# Nanobody substitutions against a Chloroflexota DUF3892 protein

The target was a DUF3892 domain-containing protein from Chloroflexota, and the sequence used may cover only one domain of it. The site took in the target's N-terminal strand, a second strand carrying glutamine, arginine and phenylalanine side chains, and neighboring loops. The binder was a 116-residue nanobody (VHH). All structures and binding outcomes described here were computed by a prediction model, and none was measured.

Target sequence: MGTKKLDGLVEAVRYGPDGDIVAVRMYERRGPTYSDSKIISREELVKRLKKGQTIVAGERKMYLASTFQVRFPIRLAGEKGREKLVTTQETPPPHDQLDGVPVF

Starting nanobody: EVQLVESGGGLVQAGGSLRLSCAASGSTFRINAMGWYRQAPGKQRVVVASIDSDGVTLYSNSVKGRFTISRDNAKNTVYLQMNSLKPEDTAVYYCWLILDNLTLYWGQGTQVTVSS

Co-folded model of the target and the binder:
Amino acid sequence: MGTKKLDGLVEAVRYGPDGDIVAVRMYERRGPTYSDSKIISREELVKRLKKGQTIVAGERKMYLASTFQVRFPIRLAGEKGREKLVTTQETPPPHDQLDGVPVF
Amino acid sequence: EVQLVESGGGLVQAGGSLRLSCAASGSTFRINAMGWYRQAPGKQRVVVASIDSDGVTLYSNSVKGRFTISRDNAKNTVYLQMNSLKPEDTAVYYCWLILDNLTLYWGQGTQVTVSS
Repeated sequence: MGTKKLDGLVEAVRYGPDGDIVAVRMYERRGPTYSDSKIISREELVKRLKKGQTIVAGERKMYLASTFQVRFPIRLAGEKGREKLVTTQETPPPHDQLDGVPVF
Repeated sequence: EVQLVESGGGLVQAGGSLRLSCAASGSTFRINAMGWYRQAPGKQRVVVASIDSDGVTLYSNSVKGRFTISRDNAKNTVYLQMNSLKPEDTAVYYCWLILDNLTLYWGQGTQVTVSS
């Protein structure tokens, strides 16, 4: 049995013309609290996931400051150098696919 | 500190069903989301289902339509109804939960074995 604080929460995603993610908007853990939302590149998101960070898809709750709703984890799928960013896909899709995450 | 108690695993023939349960206790924070992940021998863990505090569910594509996640908020318990089981569903199943303070907890796991 174990425990860990989440490292980040992605609330929105932007896809580029080739179908892969170009950026996400996410909140980051800073000690016991979370930052304001920031735009993070695909490259940086992948780097954090490879470092073992726990990053989820979710949203900020409108009624309570600093309160979030977690939806589903974000992970890398596929072979090294060809990984895709996914939520629900067990096998790698042709392009990044964060099902359930709003586009911005 | 949160305590998680998992139950319901076992051996079942392909096509059969199992119901997993996981009871949570010991938290003063509300439970934000609960779910299940599984890990087969030699494989990475995969989250198979989640249910949030609004009752919204998400499933991995490999189990969608066969597994149903539910929660009983009065008992702080999450269930996974597993129907139409296949040998590839063989794994250790772990319950997990996330509290409103964004702390993740996971249990010790329960073995599910599906024979052909």

Numbering runs sequentially along each chain and follows no antibody scheme. Target residues are always labeled as such, and all others belong to the nanobody.

In the starting model, CDR3 and the following framework residue, W106, paired backbone to backbone with the strand spanning target G2 to L6. CDR1 and CDR2 met the stretch from target F68 to F72, and framework residues reached the loop around target E90. Each trial was built on the working design, meaning the best design up to that point, and compared with it.

## The CDR3 and CDR2 loops

Trial 1 made N101L in CDR3. Relative to the working design, this left the predicted interaction neither stronger nor weaker. Neither asparagine nor leucine kept up a contact with the target, so the added hydrophobic surface apparently had nothing to bury itself against. N101 was retained.

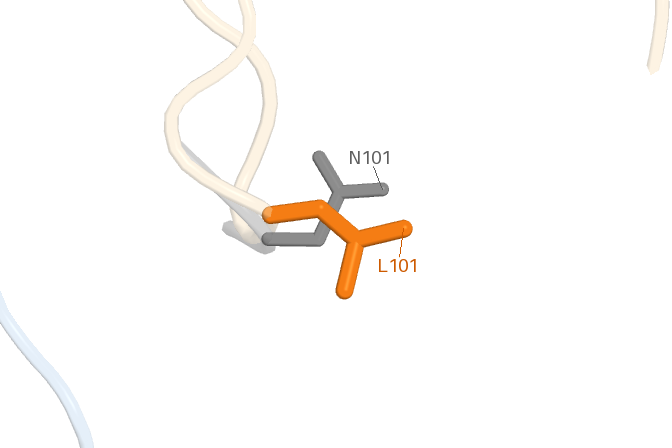
N101L, with the old side chain in gray and the new one in orange; target residues, blue in these close-ups, were too distant to be drawn here. Dashes in these pictures mark polar contacts in a single prediction; some don't hold up in repeat predictions, and the text doesn't count them.

Trial 2 made V56R in CDR2. Against the working design, predicted binding was stronger. Valine had only grazed target R71, whereas the longer arginine lay against that residue and formed a salt bridge with target E59. The new charge pair and added packing probably outweighed both the closeness of the two arginines and the loss of a salt bridge between D54 and target R71. V56R entered the working design.

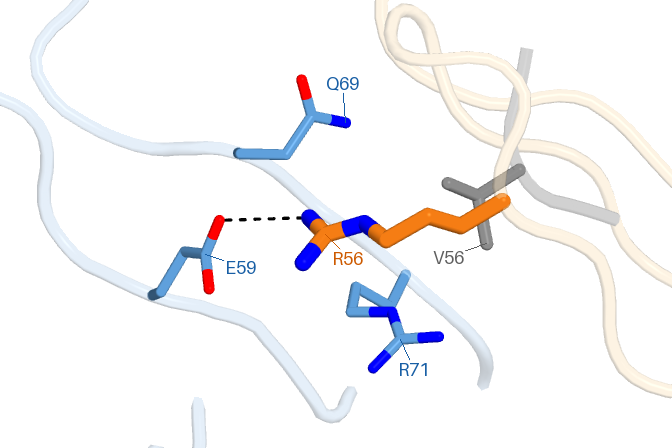
V56R with target E59, Q69 and R71.

Trial 3 made L104G in CDR3. This variant was predicted to be a much weaker binder than the working design. Glycine kept the backbone hydrogen bonds to target T3 and K4, and the only loss elsewhere was the packing of L4 against target M1, so the contacts did little to explain so large a drop. One possibility is that leucine helped hold this segment in an extended shape, which flexible glycine would favor less. L104 stayed.

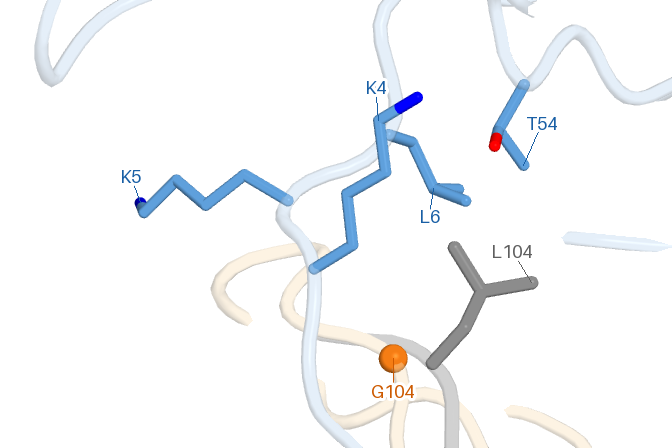
L104G with target K4, K5, L6 and T54.

Trial 4 made R56N, and the modelled grip on the target loosened. Asparagine, short and neutral, lost the salt bridge to target E59 and only brushed target R71. Polarity alone did not seem to replace the reach and charge of arginine, and the substitution was dropped.

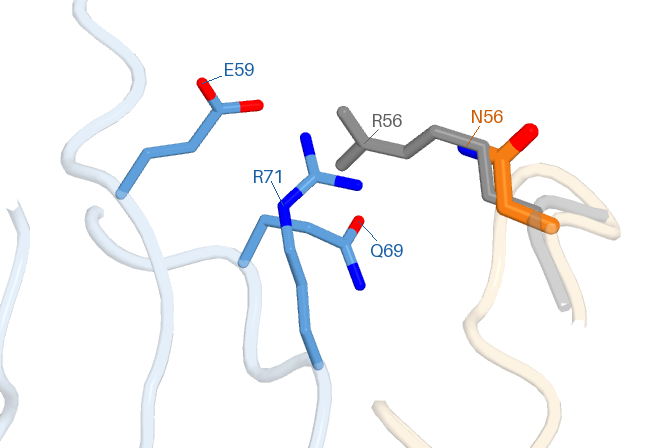
R56N with target E59, Q69 and R71.

Trial 5 made R56I. Relative to the working design, it made the predicted interaction weaker. Isoleucine offered nothing to target E59 and, like valine and asparagine, made only marginal contact with target R71. W96 also lost its packing against target P73. Together, these variants suggested that position 56 benefited from a long, positively charged side chain, and R56 was kept.

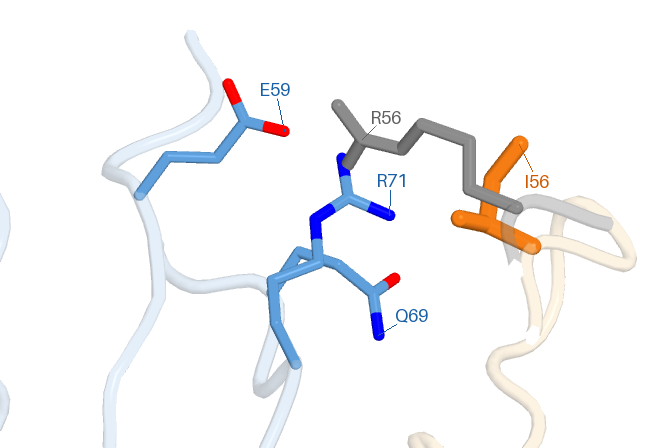
R56I with target E59, Q69 and R71.

## CDR1 and the target's N-terminal strand

Trial 6 made N32S in CDR1. In predicted binding, it was equivalent to the working design. Serine preserved the hydrogen bonds to target Q69 and to the backbone of target F68 and V70, so a smaller polar group seemed able to do much the same job. Elsewhere, D100 gained a backbone hydrogen bond with target F68 and D54 regained its salt bridge with target R71, while R38 and V46 lost contact with target E90. These shifts may have balanced out. N32 remained.

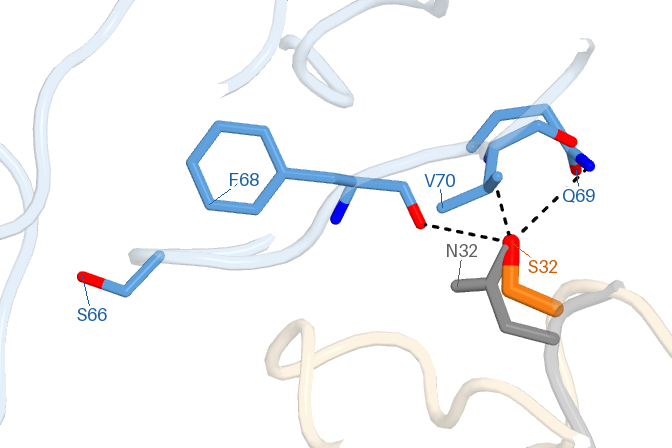
N32S with target S66, F68, Q69 and V70.

Trial 7 made L104R, giving a variant expected to bind far more weakly than the working design. The backbone hydrogen bonds to target T3 and K4 survived, and arginine even added contact with target T54, so the contacts again left the result unexplained. A positive charge may have been unwelcome near target K4 and K5. That could not account for the glycine result, however, and a simpler inference was that both substitutions removed useful hydrophobic bulk. L104 was retained.

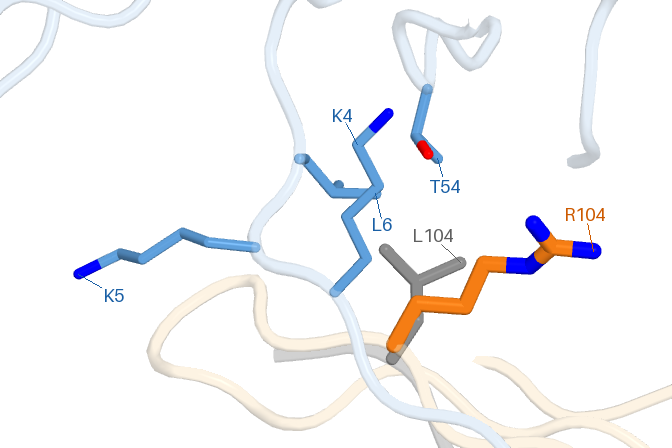
L104R with target K4, K5, L6 and T54.

Trial 8 combined L58P/L104F/Y105G, and the predicted hold on the target slackened. In CDR2, proline kept leucine's contact with target F72 but lost the one with target T88. In CDR3, phenylalanine settled against target L6 and T54 but gave up the backbone hydrogen bond to target T3, while glycine removed the tyrosine ring that had rested on that same threonine. The decline was smaller than with L104G or L104R, which fitted a preference for a hydrophobic residue at 104, but no one substitution could be assigned the result. None was carried forward.

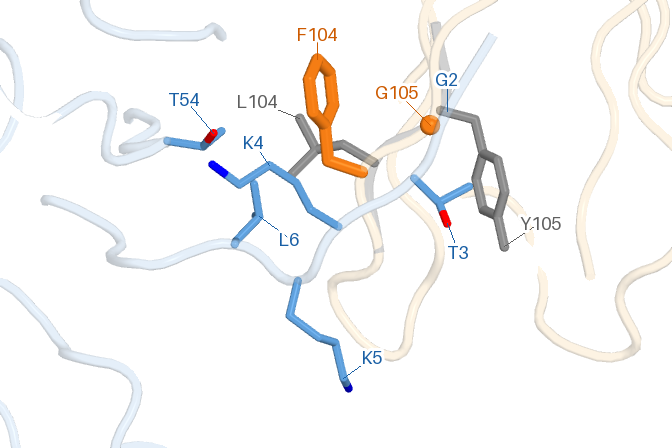
L104F and Y105G with target G2, T3, K4, K5, L6 and T54.

## The face around target R71 and its flanks

Trial 9 made L58N in CDR2. Relative to the working design, it strengthened the predicted interaction. Asparagine stayed against target F72 and lost leucine's contact with target T88, so the position itself showed no obvious gain. The additions came elsewhere: V47 and S50 packed against target F72, and Q44 formed a hydrogen bond with target R75, although some packing against target M1, V70 and P73 disappeared. A small change in how the nanobody sat may have been responsible. L58N joined V56R in the working design.

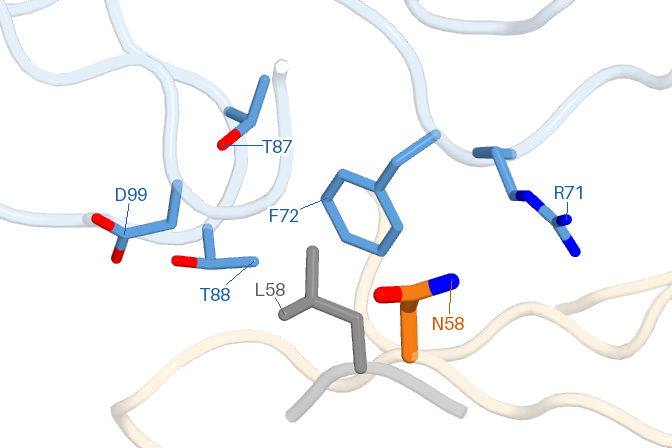
L58N with target R71, F72, T87, T88 and D99.

Trial 10 made D54E in CDR2. Compared with the working design, computed binding was about the same. Aspartate had no lasting target contact at this stage. The longer glutamate came near the negative charge of target E59 without finding a positive partner, seemingly at little cost. The working design kept D54.

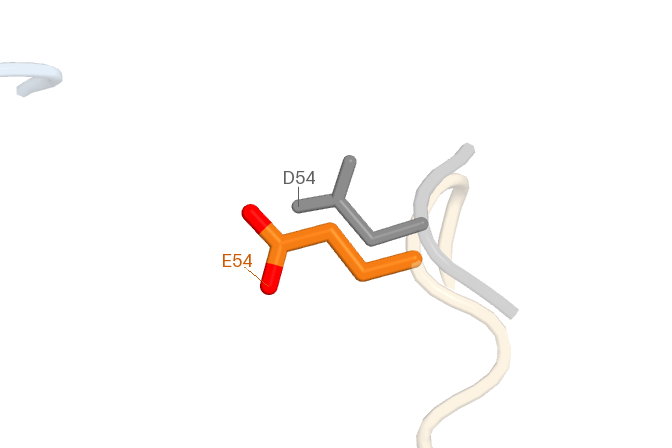
D54E, with no target residue near enough to be drawn.

Trial 11 made T103Y in CDR3. The variant was a weaker predicted binder than the working design. Threonine had only skimmed target T3, K4 and K5, whereas tyrosine lay against target K5, as aromatic rings often do along a lysine chain. Across the interface, however, N32 lost hydrogen bonds to target F68 and Q69 and its packing against the latter. In this background, the local gain may not have paid for that rearrangement. T103 stayed in the working design.

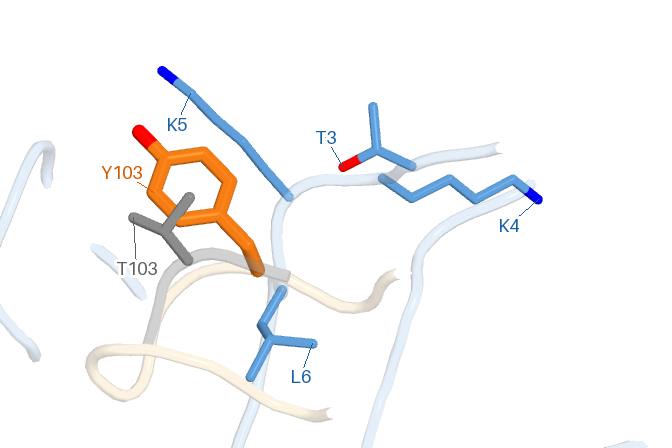
T103Y with target T3, K4, K5 and L6.

Trial 12 made D52Y in CDR2, and the modelled grip loosened sharply. Aspartate had formed a salt bridge with target R71 and rested against target Q69. Tyrosine made contact with target V70 and R71 but could not supply the charge. D54 picked up a salt bridge to target R71, while R38 lost its own to target E90 and Q44 lost its hydrogen bond to target R75. A small acidic residue appeared to suit this spot much better than a large ring, and D52 was kept.

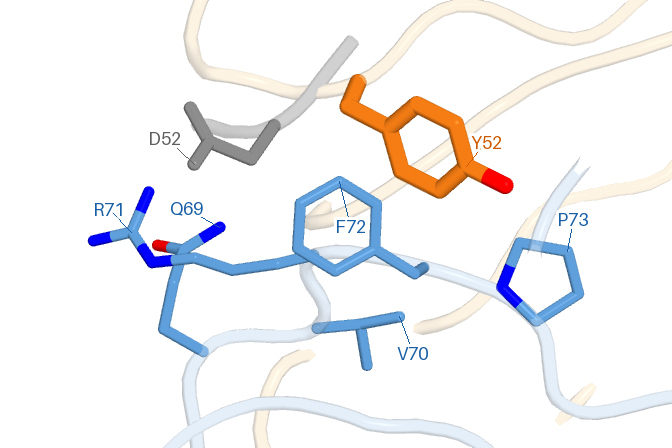
D52Y with target Q69, V70, R71, F72 and P73.

Trial 13 combined N32H/D52W/R56F. Relative to the working design, the predicted interaction became far weaker. The model could not place this variant reliably, so its contacts were unknown. The substitutions removed the charges that had paired with target R71 and E59 and put a ring in place of the hydrogen-bonding asparagine in CDR1. The result agreed with the earlier trials at 52 and 56, though the individual effects could not be separated. All three were discarded.

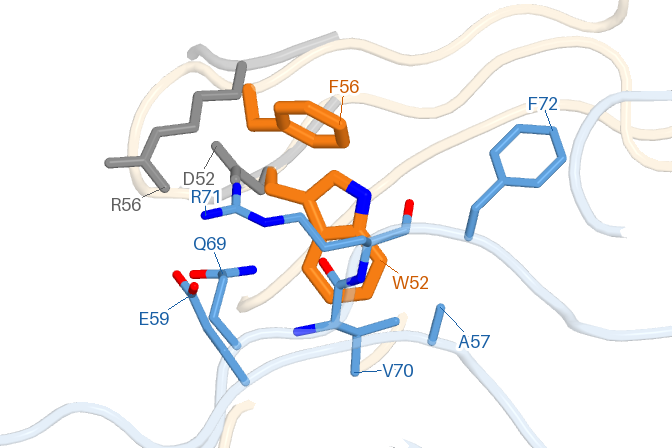
R56F and D52W, with the variant laid onto the earlier design's pose, beside target A57, E59, Q69, V70, R71 and F72.

Trial 14 made A33P in CDR1. Set against the working design, predicted binding was much weaker. Alanine had only lightly touched target Q69 and V70, and proline pressed closer to the valine. Neighboring N32, however, lost hydrogen bonds to both of those target residues, and S50 lost contact with target F72. Proline restricts the backbone and lacks an amide hydrogen, so it may have distorted the end of the loop. A33 remained.

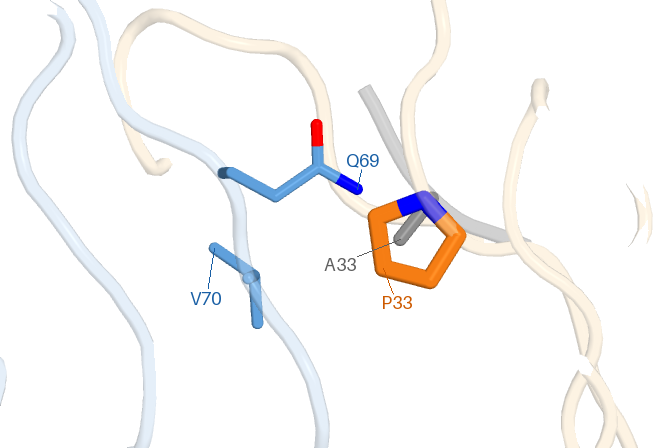
A33P with target Q69 and V70.

Trial 15 made S50Y in CDR2, producing a far weaker predicted binder than the working design. Tyrosine kept a hydrogen bond to the backbone of target R71 and extended its packing from target F72 to R71 and P73. Yet the polar links from R38 to target E90, from Q44 to target R75 and from the N32 backbone to target Q69 were lost, just as with D52Y. The ring probably took up too much room and shifted the binding face. S50 was retained.

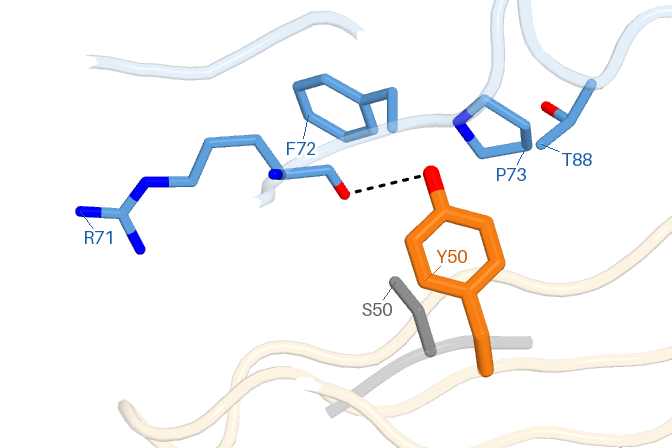
S50Y with target R71, F72, P73 and T88.

Trial 16 combined D54E/N58L/T103Y, and the predicted grip on the target tightened. E54 was still near target E59, but this time it formed a salt bridge with target K61 and lay against target Q69. The restored L58 contacted target T88 and D99 as well as F72, and Y103 again rested on target K5. A33 and Y37 gained packing against target R71 and P73, respectively, while N32 lost hydrogen bonds to target F68 and Q69. Taken singly, D54E had been neutral, T103Y unfavorable and leucine at 58 less favorable than asparagine, so the gain appeared to depend on the combination. All three were carried forward.

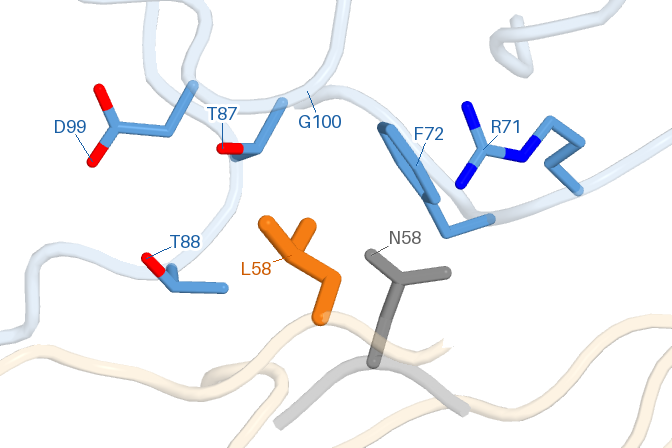
N58L with target R71, F72, T87, T88, D99 and G100.

## The whole interface

The best design overall came from trial 16. It differed from the start by D54E/V56R/T103Y, with position 58 back at leucine. It was predicted to bind far better than the starting nanobody, and its interface was modelled with confidence.

Final nanobody: EVQLVESGGGLVQAGGSLRLSCAASGSTFRINAMGWYRQAPGKQRVVVASIDSEGRTLYSNSVKGRFTISRDNAKNTVYLQMNSLKPEDTAVYYCWLILDNLYLYWGQGTQVTVSS

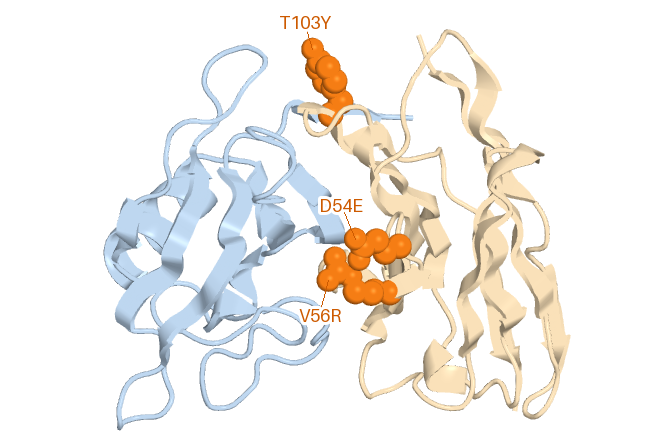
The final complex, with the target in pale blue, the nanobody in pale orange and the side chains that differ from the start as orange spheres.

The predictions favored a binder that paired its backbone with the target's N-terminal strand through L102, L104 and W106. Side chains mattered there too: leucine was preferred at 104, while glycine and arginine were strongly disfavored even with the pairing intact. In CDR2, the models favored complementary charges, with aspartate at 52 for target R71 and arginine at 56 for target E59. Glutamate at 54, reaching target K61, and tyrosine at 103, against target K5, were favored only together and alongside L58.

Position 58 met target F72 with either leucine or asparagine, depending on the other substitutions. Position 32 accepted asparagine or serine, and leucine at 101 offered no advantage. The predictions argued against neutral replacements at 56, proline at 33 and large rings at 50 or 52, where extra local packing came at the expense of polar contacts across the site.